Target: Arsenate reductase (ArsC), MTQTERTAGFPGLLDPDLVLRRHVEDLSARFTGMVSPETVERMVFESYTALGRTAKVKAHLPVLTCRFATERLTALAQAKGALVKEAPEVLFICVQNAGRSQMAAAMVEHFSEGRVHVRSAGSMPADEVDPVVLEVLAARGMKVTDAFPKPLTDDVVQAADVVITMGCGDACPVYPGKRYLDWSVTDPAGQDPAAVDAIASDIETRVRGLLSELGA
Starting binder, a 67-residue minibinder: QDEIEREVKEAAEFGKGDPEFLLELARDLIDQMKQAGFSAREIRRILRKYFKKQGSPEFEELIRRIR

A model of the two together, with the target as the first chain:
Amino acid sequence: MTQTERTAGFPGLLDPDLVLRRHVEDLSARFTGMVSPETVERMVFESYTALGRTAKVKAHLPVLTCRFATERLTALAQAKGALVKEAPEVLFICVQNAGRSQMAAAMVEHFSEGRVHVRSAGSMPADEVDPVVLEVLAARGMKVTDAFPKPLTDDVVQAADVVITMGCGDACPVYPGKRYLDWSVTDPAGQDPAAVDAIASDIETRVRGLLSELGA
Amino acid sequence: QDEIEREVKEAAEFGKGDPEFLLELARDLIDQMKQAGFSAREIRRILRKYFKKQGSPEFEELIRRIR
Repeated sequence: MTQTERTAGFPGLLDPDLVLRRHVEDLSARFTGMVSPETVERMVFESYTALGRTAKVKAHLPVLTCRFATERLTALAQAKGALVKEAPEVLFICVQNAGRSQMAAAMVEHFSEGRVHVRSAGSMPADEVDPVVLEVLAARGMKVTDAFPKPLTDDVVQAADVVITMGCGDACPVYPGKRYLDWSVTDPAGQDPAAVDAIASDIETRVRGLLSELGA
Repeated sequence: QDEIEREVKEAAEFGKGDPEFLLELARDLIDQMKQAGFSAREIRRILRKYFKKQGSPEFEELIRRIR
């Protein structure tokens, strides 16, 4: 059977609706008593729309949506006091969430071994993490499990204990009771692997200092 | 059909090195491709072609169970 009569007018080739609604159902059950099903549904579909604005490939958007919405719902529940934070929460923000903040987050994950929880976001997220950045991290033996650019949202800022900006200016909302830092780190975009590796070394020094301060 | 196969290839490449991501992606794609009218045999062929290098016992079981 050839199906050349795919539905016209939809830019994505596969209809995500069934899968997204299954994610809503699963997340609603997971967040019972913490977040209403109506809020879960809104978060999932809004997250899908937000990630879709920059995506080149749409086939994996439902998976990314589920992961992003899960992080946002977790952050929302933590901010409301419905879910206990088991570790200090650090948020890294750069412009594209494709280089600096991704490297910093990967290093916190690698060196803290679960003693610090980390998220990252971009004020103007790219469509993908910089392949040279991923290559440099891999050469350093660092796993990157959630390596996709994400927009900055209020829920993850509100859940954070430490917010670290890395060249995104005044894009981040400021909430009381949080530690705000700014790290002047060179943008790796367009740079060769050796230059990106030097940037990674700078970030590593800063991450190790941060983790020491946090007792990790 | 060639366009869908290209999207599947690109999505699998995006998740290269992340077996849990690829498993989640495969589950989503199975549902979506069934909805689009693909047969179980077509879905297995496409997924085996582009996910085989990343395959795990869980992935092979998932593929086998497509009805």

Every structure described here, and every gain, loss or tie in binding, is a computational estimate, not a measurement.

## Trial 1: D28->V/L29->M

If D28->V/L29->M is made, the binder is predicted to bind the target much worse. The template here is the starting design, and both residues sit on the binder's helix 2. In the template, D28 lies against the target's V19, while L29 makes only light contact with the target's L14 and A59. With the mutations in place, the model no longer settles on a reliable placement for either side chain, so there are no new contacts to compare. D28->V removes a negative charge and L29->M swaps one hydrophobic side chain for another, but the two were made together and can't be judged separately. The template stays as it was.

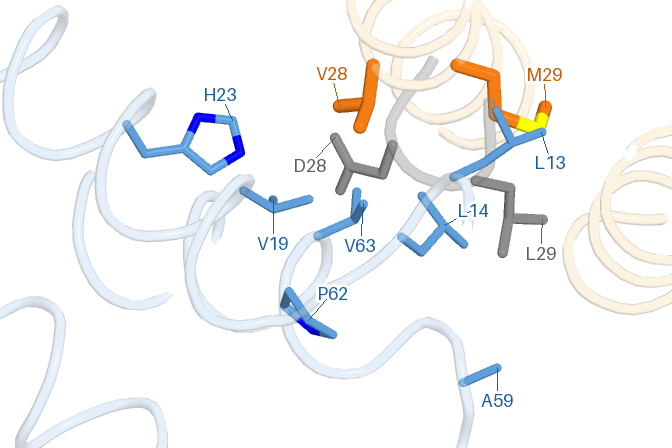
Close-up of D28->V and L29->M, with the old side chains in gray, the new ones in orange and target residues including L14, V19 and A59 in blue. Only one of the repeated predictions is pictured each time, with dashes for its possible hydrogen bonds; the description keeps to bonds found in a majority of the models.

## Trial 2: I4->L/L29->F

Carrying I4->L/L29->F, the binder forms a predicted interaction with the target that is much weaker than that of the template. I4, on helix 1, rests against the target's L13 and L14. As leucine it keeps only a slight touch on L13. On helix 2, F29 gains a firmer contact with the target's A59, but the binder's A11 loses its contact with the target's H60. One plausible reading is that the larger phenylalanine earns its contact at the expense of its neighbors. The template is again unchanged.

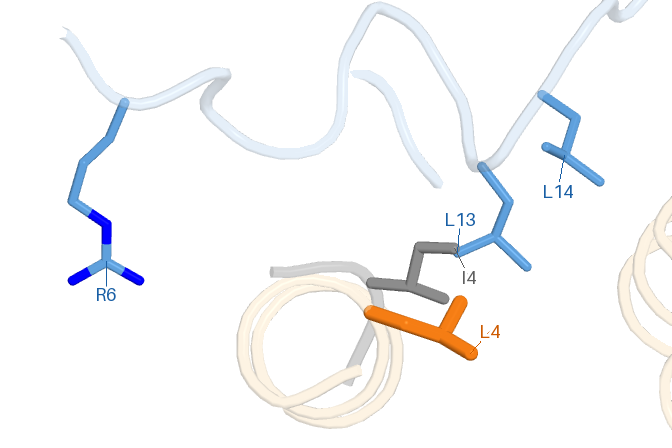
Close-up of I4->L beside the target's L13 and L14.

## Trial 3: E7->Q/Q32->M

With the template as the baseline, E7->Q/Q32->M raises predicted affinity for the target. On helix 1, E7 lies against the target's L13. Q7 moves its contact to V57, and its side chain hydrogen-bonds to the backbone of the target's K58 and A59. On helix 2, Q32 contacts the target's L14, D15 and V19. M32 keeps L14 and D15, and reaches P16 and P62 as well. Methionine is the more hydrophobic side chain, which probably suits the leucine and prolines around it. Either mutation, or both, could be responsible for the gain. This design becomes the new template, so Q7 and M32 are carried forward.

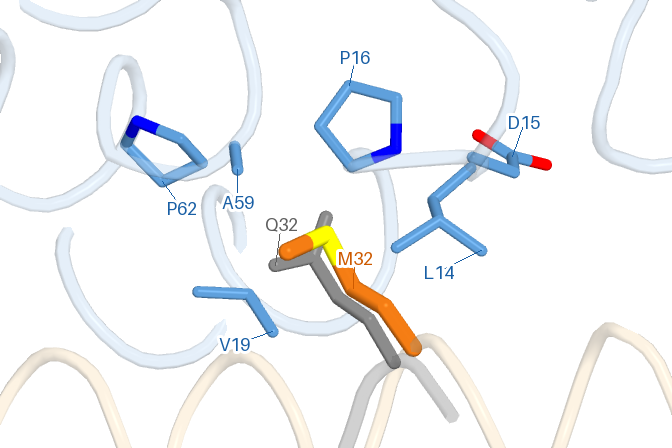
Close-up of Q32->M among target residues L14, D15, P16 and P62.

## Trial 4: F14->N/E20->L/F21->M/E24->Q

My guess is that F14->N/E20->L/F21->M/E24->Q greatly weakens binding. In the template, helix 1 places F14 against the target's H60 and L64. On helix 2, F21 covers H60, V63 and R67, while E24 touches V63 and forms a salt bridge with R67; E20 only grazes R67. None of the four new side chains can be placed with confidence. The set removes two aromatic rings and two negative charges near a positively charged arginine, which may explain the drop, though not which mutation matters most. The template keeps all four original residues.

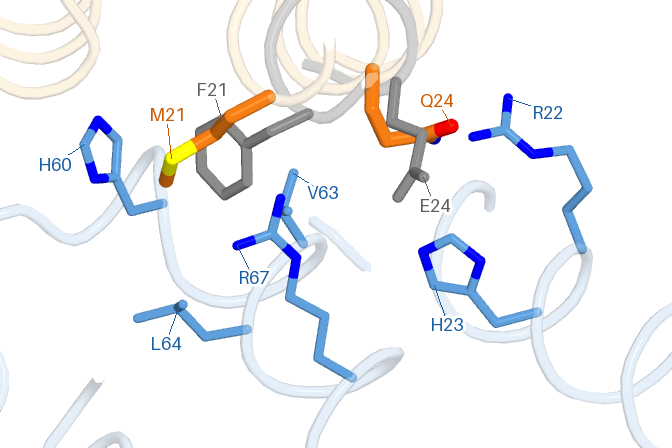
Close-up of F21->M and E24->Q near the target's H60, V63 and R67.

## Trial 5: F14->Y/D28->R/L29->F/M33->E

If F14->Y/D28->R/L29->F/M33->E is made, the binder is predicted to bind the target much worse. F14 contacts the target's H60 and L64. On helix 2, D28 touches V19 and now also forms a salt bridge with the target's R22, L29 lightly meets L14 and A59, and M33 rests on L14. The new side chains have no dependable modeled positions. D28->R is the easiest to question: it puts a positive charge where the template has a negative one facing R22, so repulsion is a reasonable suspicion. The other three changes may contribute too. The template carries on unaltered.

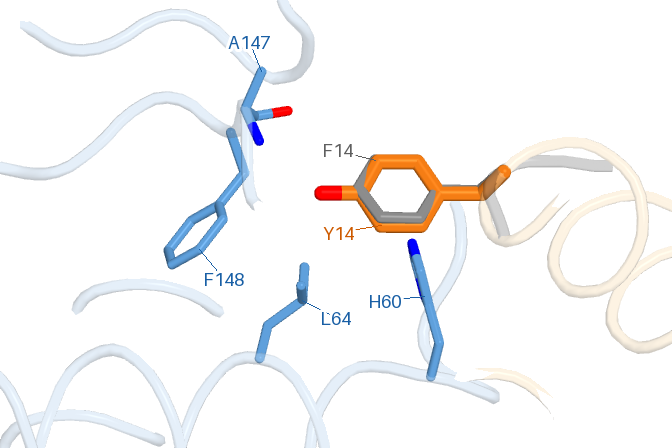
Close-up of F14->Y, laid onto the earlier design's pose, with the target's H60 and L64.

## Trial 6: Q7->E/D31->E/Q35->A/I63->V

Carrying Q7->E/D31->E/Q35->A/I63->V, the binder forms a predicted interaction that roughly matches that of the template. On helix 1, E7 keeps the hydrogen bond to the backbone of the target's A59 but loses the one to K58 and the contact with V57. On helix 2, E31 keeps D31's salt bridge with the target's R22 and adds contacts with L18 and V19. A35 retains only a faint touch on L18, and residue 63, on helix 4, has no steady contact with the target either way. The losses at position 7 may be offset by the gains at 31, where glutamate is longer and keeps the charge. The template is not replaced.

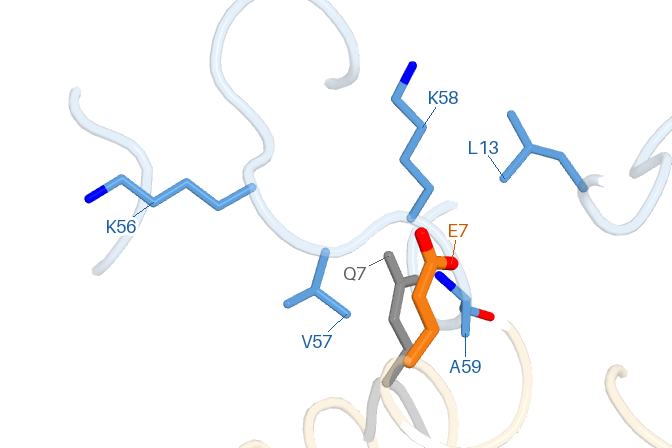
Close-up of Q7->E near the target's V57, K58 and A59.

## Trial 7: E3->I/Q7->L/F14->S/L25->F

With the template as the baseline, E3->I/Q7->L/F14->S/L25->F greatly lowers predicted affinity for the target. The whole binder shifts in its modeled pose. On helix 1, L7 gives up Q7's contact with V57 and both backbone hydrogen bonds, leaving a light touch on the target's F10. S14 only skims V57 and H60, and I3 just reaches P11. On helix 2, F25 keeps L25's contacts with H60 and V63 and adds A59, yet the binder's E10 and M33 lose theirs. Leucine can't form side-chain hydrogen bonds and serine is far smaller than phenylalanine, so both probably hurt. The template remains in place.

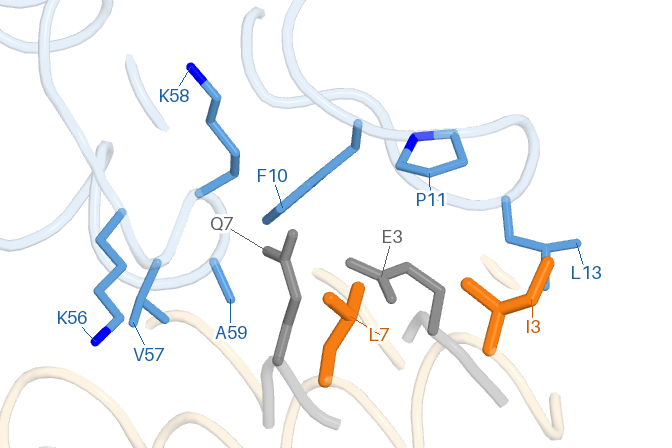
Close-up of Q7->L and E3->I, with target residues including F10, P11, V57, K58 and A59.

## Trial 8: Q7->K/E10->M/F21->M/M33->I

My guess is that Q7->K/E10->M/F21->M/M33->I greatly weakens binding. K7 trades Q7's hydrogen bonds for one to the backbone of the target's G12, with contacts to G12, L14 and A59. M10 stays against V57, as E10 did. On helix 2, M21 loses H60 but keeps V63 and R67, and I33 has only a light touch on L14. Elsewhere, the binder's A11 leaves H60 and D18 loses its salt bridge with the target's R67, while D28 gains a hydrogen bond to the backbone of V63. The lost ring at 21 and the lost salt bridge plausibly outweigh these gains. The template is retained.

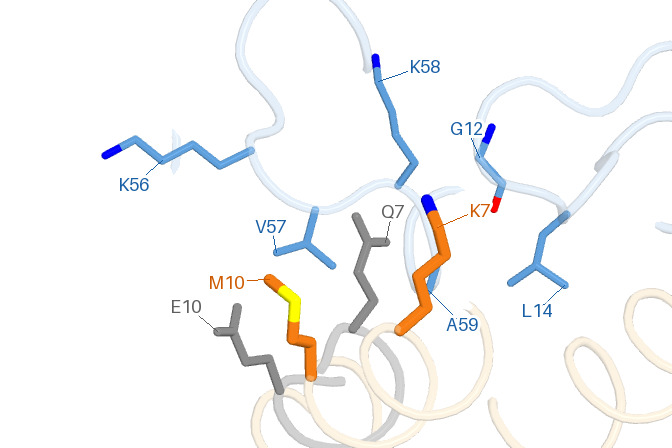
Close-up of Q7->K and E10->M near the target's G12, V57, K58 and A59.

## Trial 9: F14->V/Q35->E

If F14->V/Q35->E is made, the binder is predicted to bind the target worse. V14 still meets the target's H60 but no longer reaches L64. At position 35, on helix 2, glutamine's slight contact with D15 and L18 shrinks to L18 alone. The binder's Q7 also loses both hydrogen bonds to the backbone of K58 and A59, while D28 gains one to the backbone of V63. Valine is smaller than phenylalanine and has no ring, which likely leaves this patch less well covered. The template keeps F14 and Q35.

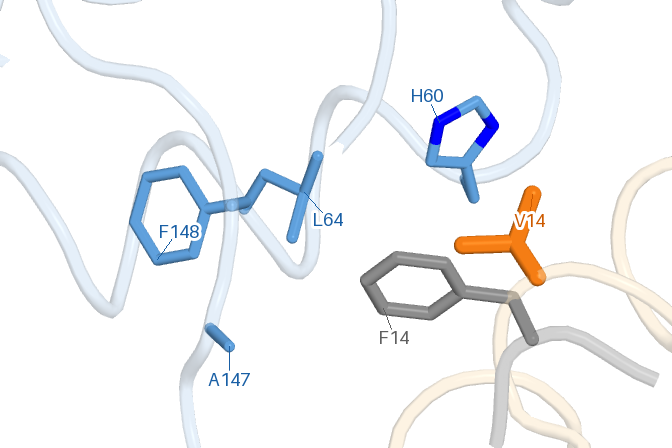
Close-up of F14->V beside the target's H60 and L64.

## Trial 10: E3->Y/F21->L/D28->E/Q35->L

Carrying E3->Y/F21->L/D28->E/Q35->L, the binder forms a predicted interaction that is much weaker than that of the template. E3 has no steady contact to lose. F21 has its contacts with the target's H60, V63 and R67, D28 has V19 and the salt bridge with R22, and Q35 has a light touch on D15 and L18. The model is too unsure of the new arrangement to show what replaces them. D28->E preserves the negative charge, so loss of charge can't be the explanation here; loss of the aromatic ring at 21 is one candidate. The template does not change.

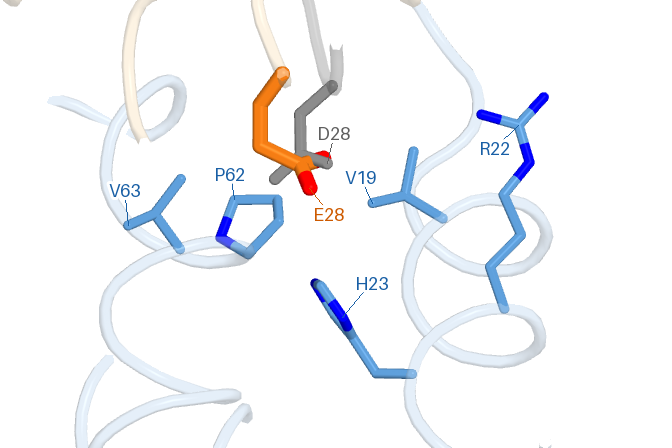
Close-up of D28->E near the target's V19 and R22.

## Trial 11: E10->S/F21->Y/L25->F/M33->Y

With the template as the baseline, E10->S/F21->Y/L25->F/M33->Y greatly lowers predicted affinity for the target. Yet most contacts survive. S10 still meets V57, Y21 keeps H60, V63 and R67 and adds a hydrogen bond to H60, and F25 keeps H60 and V63 while gaining A59. Only Y33 visibly loses ground, its contact with the target's L14 becoming slight. These contacts don't account for so large a drop, a useful reminder that a longer contact list need not mean a better design. The template stands.

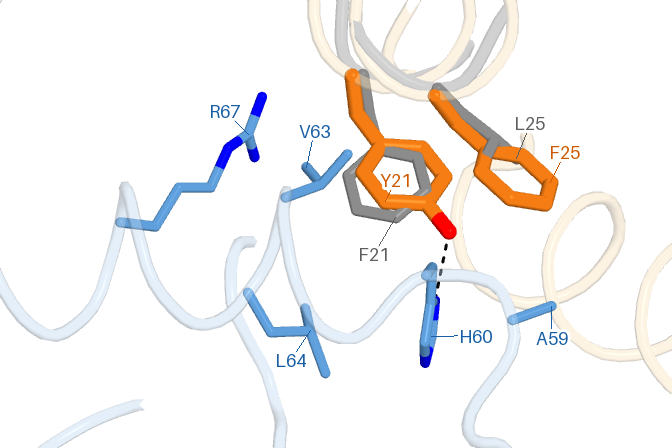
Close-up of F21->Y and L25->F around the target's A59, H60, V63 and R67.

## Trial 12: A11->S/D31->E/Q54->F/G55->K

My guess is that A11->S/D31->E/Q54->F/G55->K strengthens binding. On helix 1, A11 simply rests against the target's H60. S11 keeps that contact and adds hydrogen bonds to both the side chain and the backbone of H60. On helix 2, E31 keeps the salt bridge with R22 and adds L18 and V19, as it did in Trial 6. Positions 54 and 55 lie in a loop without steady target contact before or after. Serine's small polar side chain is a likely contributor, but the four mutations were not separated. All four are carried forward in the new template.

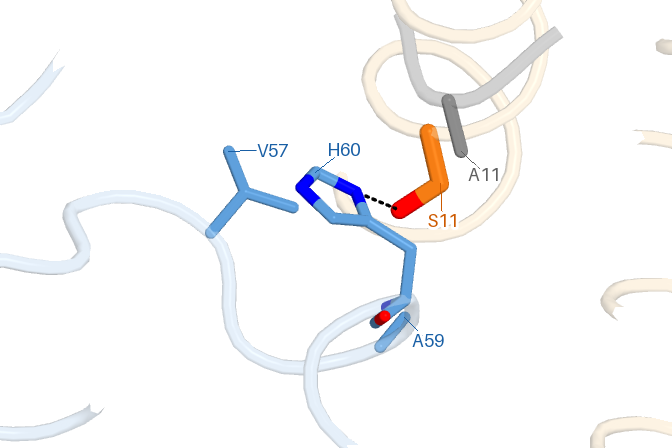
Close-up of A11->S beside the target's H60.

## Trial 13: S11->W/F38->D

If S11->W/F38->D is made, the binder is predicted to bind the target much worse. S11 has its contact and hydrogen bonds with the target's H60; F38, in a loop, has no steady contact with the target. Neither replacement receives a trustworthy position. Tryptophan is far bulkier than serine or the original alanine, so crowding against the target is a fair inference, although F38->D could also disturb the binder itself. The template keeps S11 and F38.

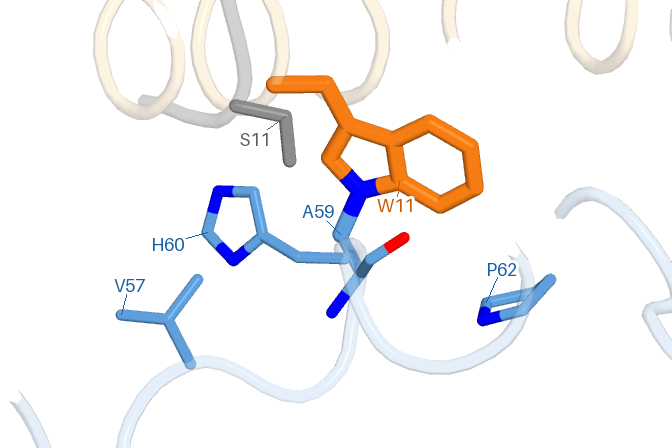
Close-up of S11->W near the target's V57, A59, H60 and P62.

## Trial 14: M33->L/Q35->A

Carrying M33->L/Q35->A, the binder forms a predicted interaction that roughly matches that of the template. Both positions are on helix 2. L33 holds the same contact with the target's L14 as M33, while A35 reduces Q35's contact with L18 to a slight one. The binder's E31 also gains contact with R22. Leucine and methionine are both hydrophobic, which probably explains why position 33 accepts the exchange. The template is kept.

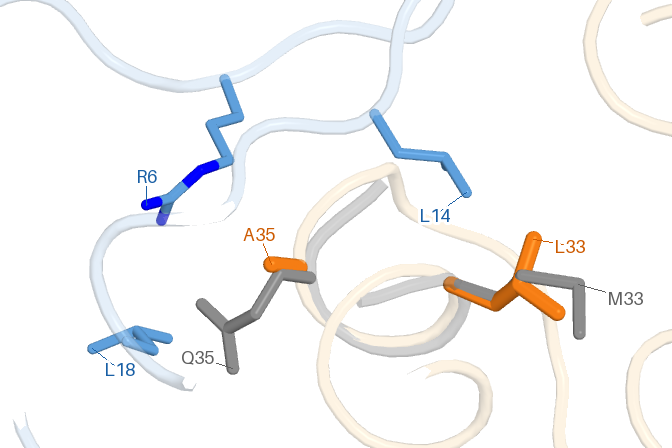
Close-up of M33->L and Q35->A near the target's L14 and L18.

## Trial 15: E13->K/K52->A

With the template as the baseline, E13->K/K52->A keeps predicted affinity for the target at about the same level. E13 is on helix 1 and K52 in a loop, and neither has steady contact with the target before or after mutation. Even reversing the charge at 13 makes little difference, presumably because no target residue is close by. The template is not updated.

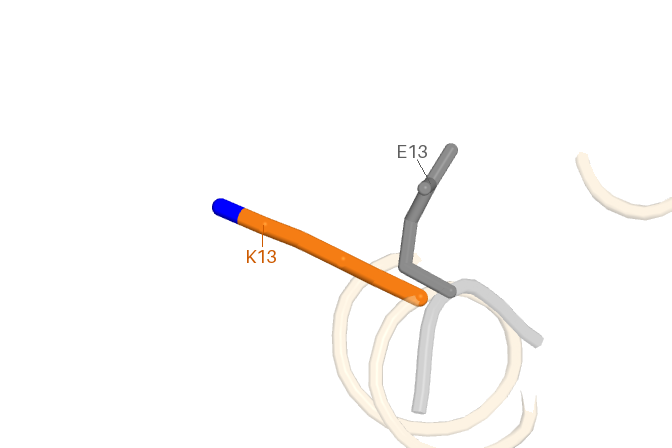
Close-up of E13->K, with no target residue close enough to be drawn.

## Trial 16: Q1->M/F14->A

My guess is that Q1->M/F14->A weakens binding. Residue 1, in a loop, has no steady target contact either way. A14 loses F14's contact with the target's L64 and keeps only a trace of the one with H60. The binder's D18 also ends up near the target's D146, placing two negative charges close together. Alanine is much smaller than phenylalanine, so the simplest inference is lost hydrophobic contact. F14 stays in the template.

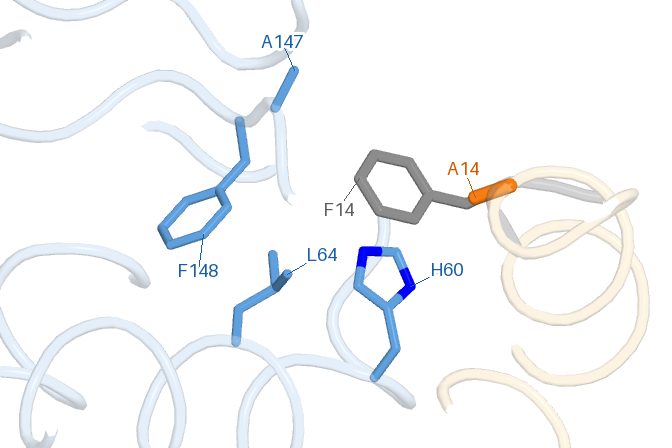
Close-up of F14->A beside the target's H60 and L64.

## Trial 17: Q1->E/F14->V/E31->G/M32->K

If Q1->E/F14->V/E31->G/M32->K is made, the binder is predicted to bind the target much worse. The template's F14 meets H60 and L64, E31 touches L18 and V19 and pairs with R22, and M32 covers L14, D15, P16 and V19. None of the replacements can be located reliably. Glycine has no side chain to pair with R22, and lysine puts a charge where methionine meets a largely hydrophobic patch; either could add to the harm expected from losing F14. The template is left intact.

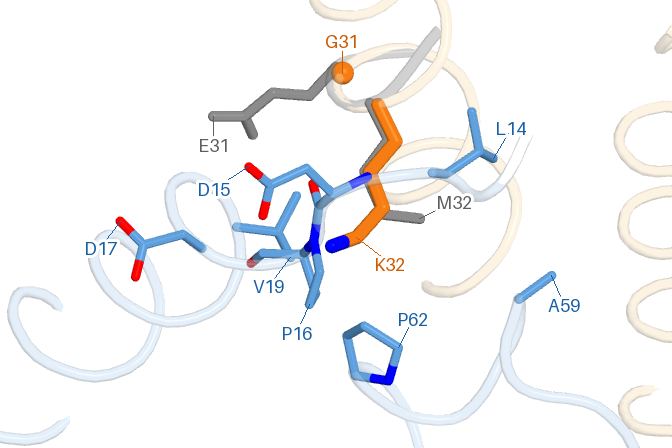
Close-up of M32->K and E31->G, laid onto the earlier design's pose, with target residues including L14, D15, P16 and V19.

## The final design

The best design is the one from Trial 12. It differs from the start by E7->Q, A11->S, D31->E, Q32->M, Q54->F and G55->K, and is predicted to bind far better than the starting design.

Final binder: QDEIERQVKESAEFGKGDPEFLLELARDLIEMMKQAGFSAREIRRILRKYFKKFKSPEFEELIRRIR

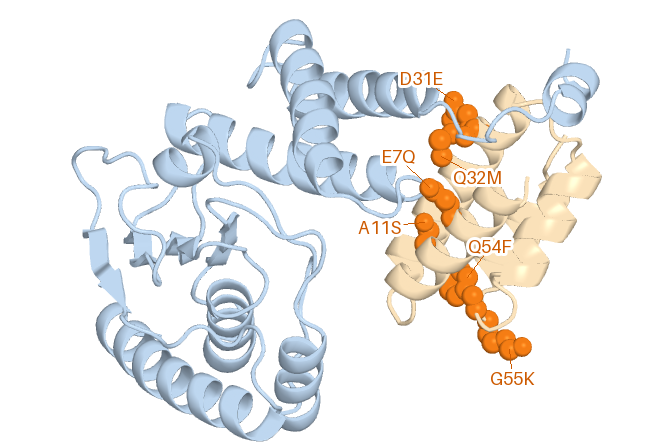
The whole final complex, with the target in pale blue, the binder in pale orange and the side chains that differ from the start shown as orange spheres.

## What this target wants from a binder

The predictions favor an aromatic, hydrophobic center. F14 faces the target's H60 and L64, and every replacement tried there came with a loss. The clearest case is alanine, whose partner mutation touched nothing on the target. F21 covers H60, V63 and R67; methionine, leucine and tyrosine all appeared in much weaker designs, though always in company. L25 beside it is best left as leucine, since phenylalanine twice accompanied a large drop despite adding contact.

Around that center, the predictions favor small or polar side chains on helix 1. Position 11 suits serine against H60, and tryptophan looks too large. Position 7 suits glutamine, which reaches the backbone of K58 and A59; glutamate seems tolerable, while leucine and lysine appeared only in much weaker designs.

Negative charge belongs opposite the target's arginines: D28 and E31 near R22, D18 and E24 near R67. Position 28 seems particular, as even glutamate came with a large loss, though never alone. Near L14 and P16, hydrophobic side chains fit best: methionine at 32, and methionine or leucine at 33.

Positions such as 13 and 52, away from the target, look free to vary. The changes to avoid are shrinking F14, placing bulk at 11, and putting positive charge at 28 or 32, with the last two resting on combined mutations.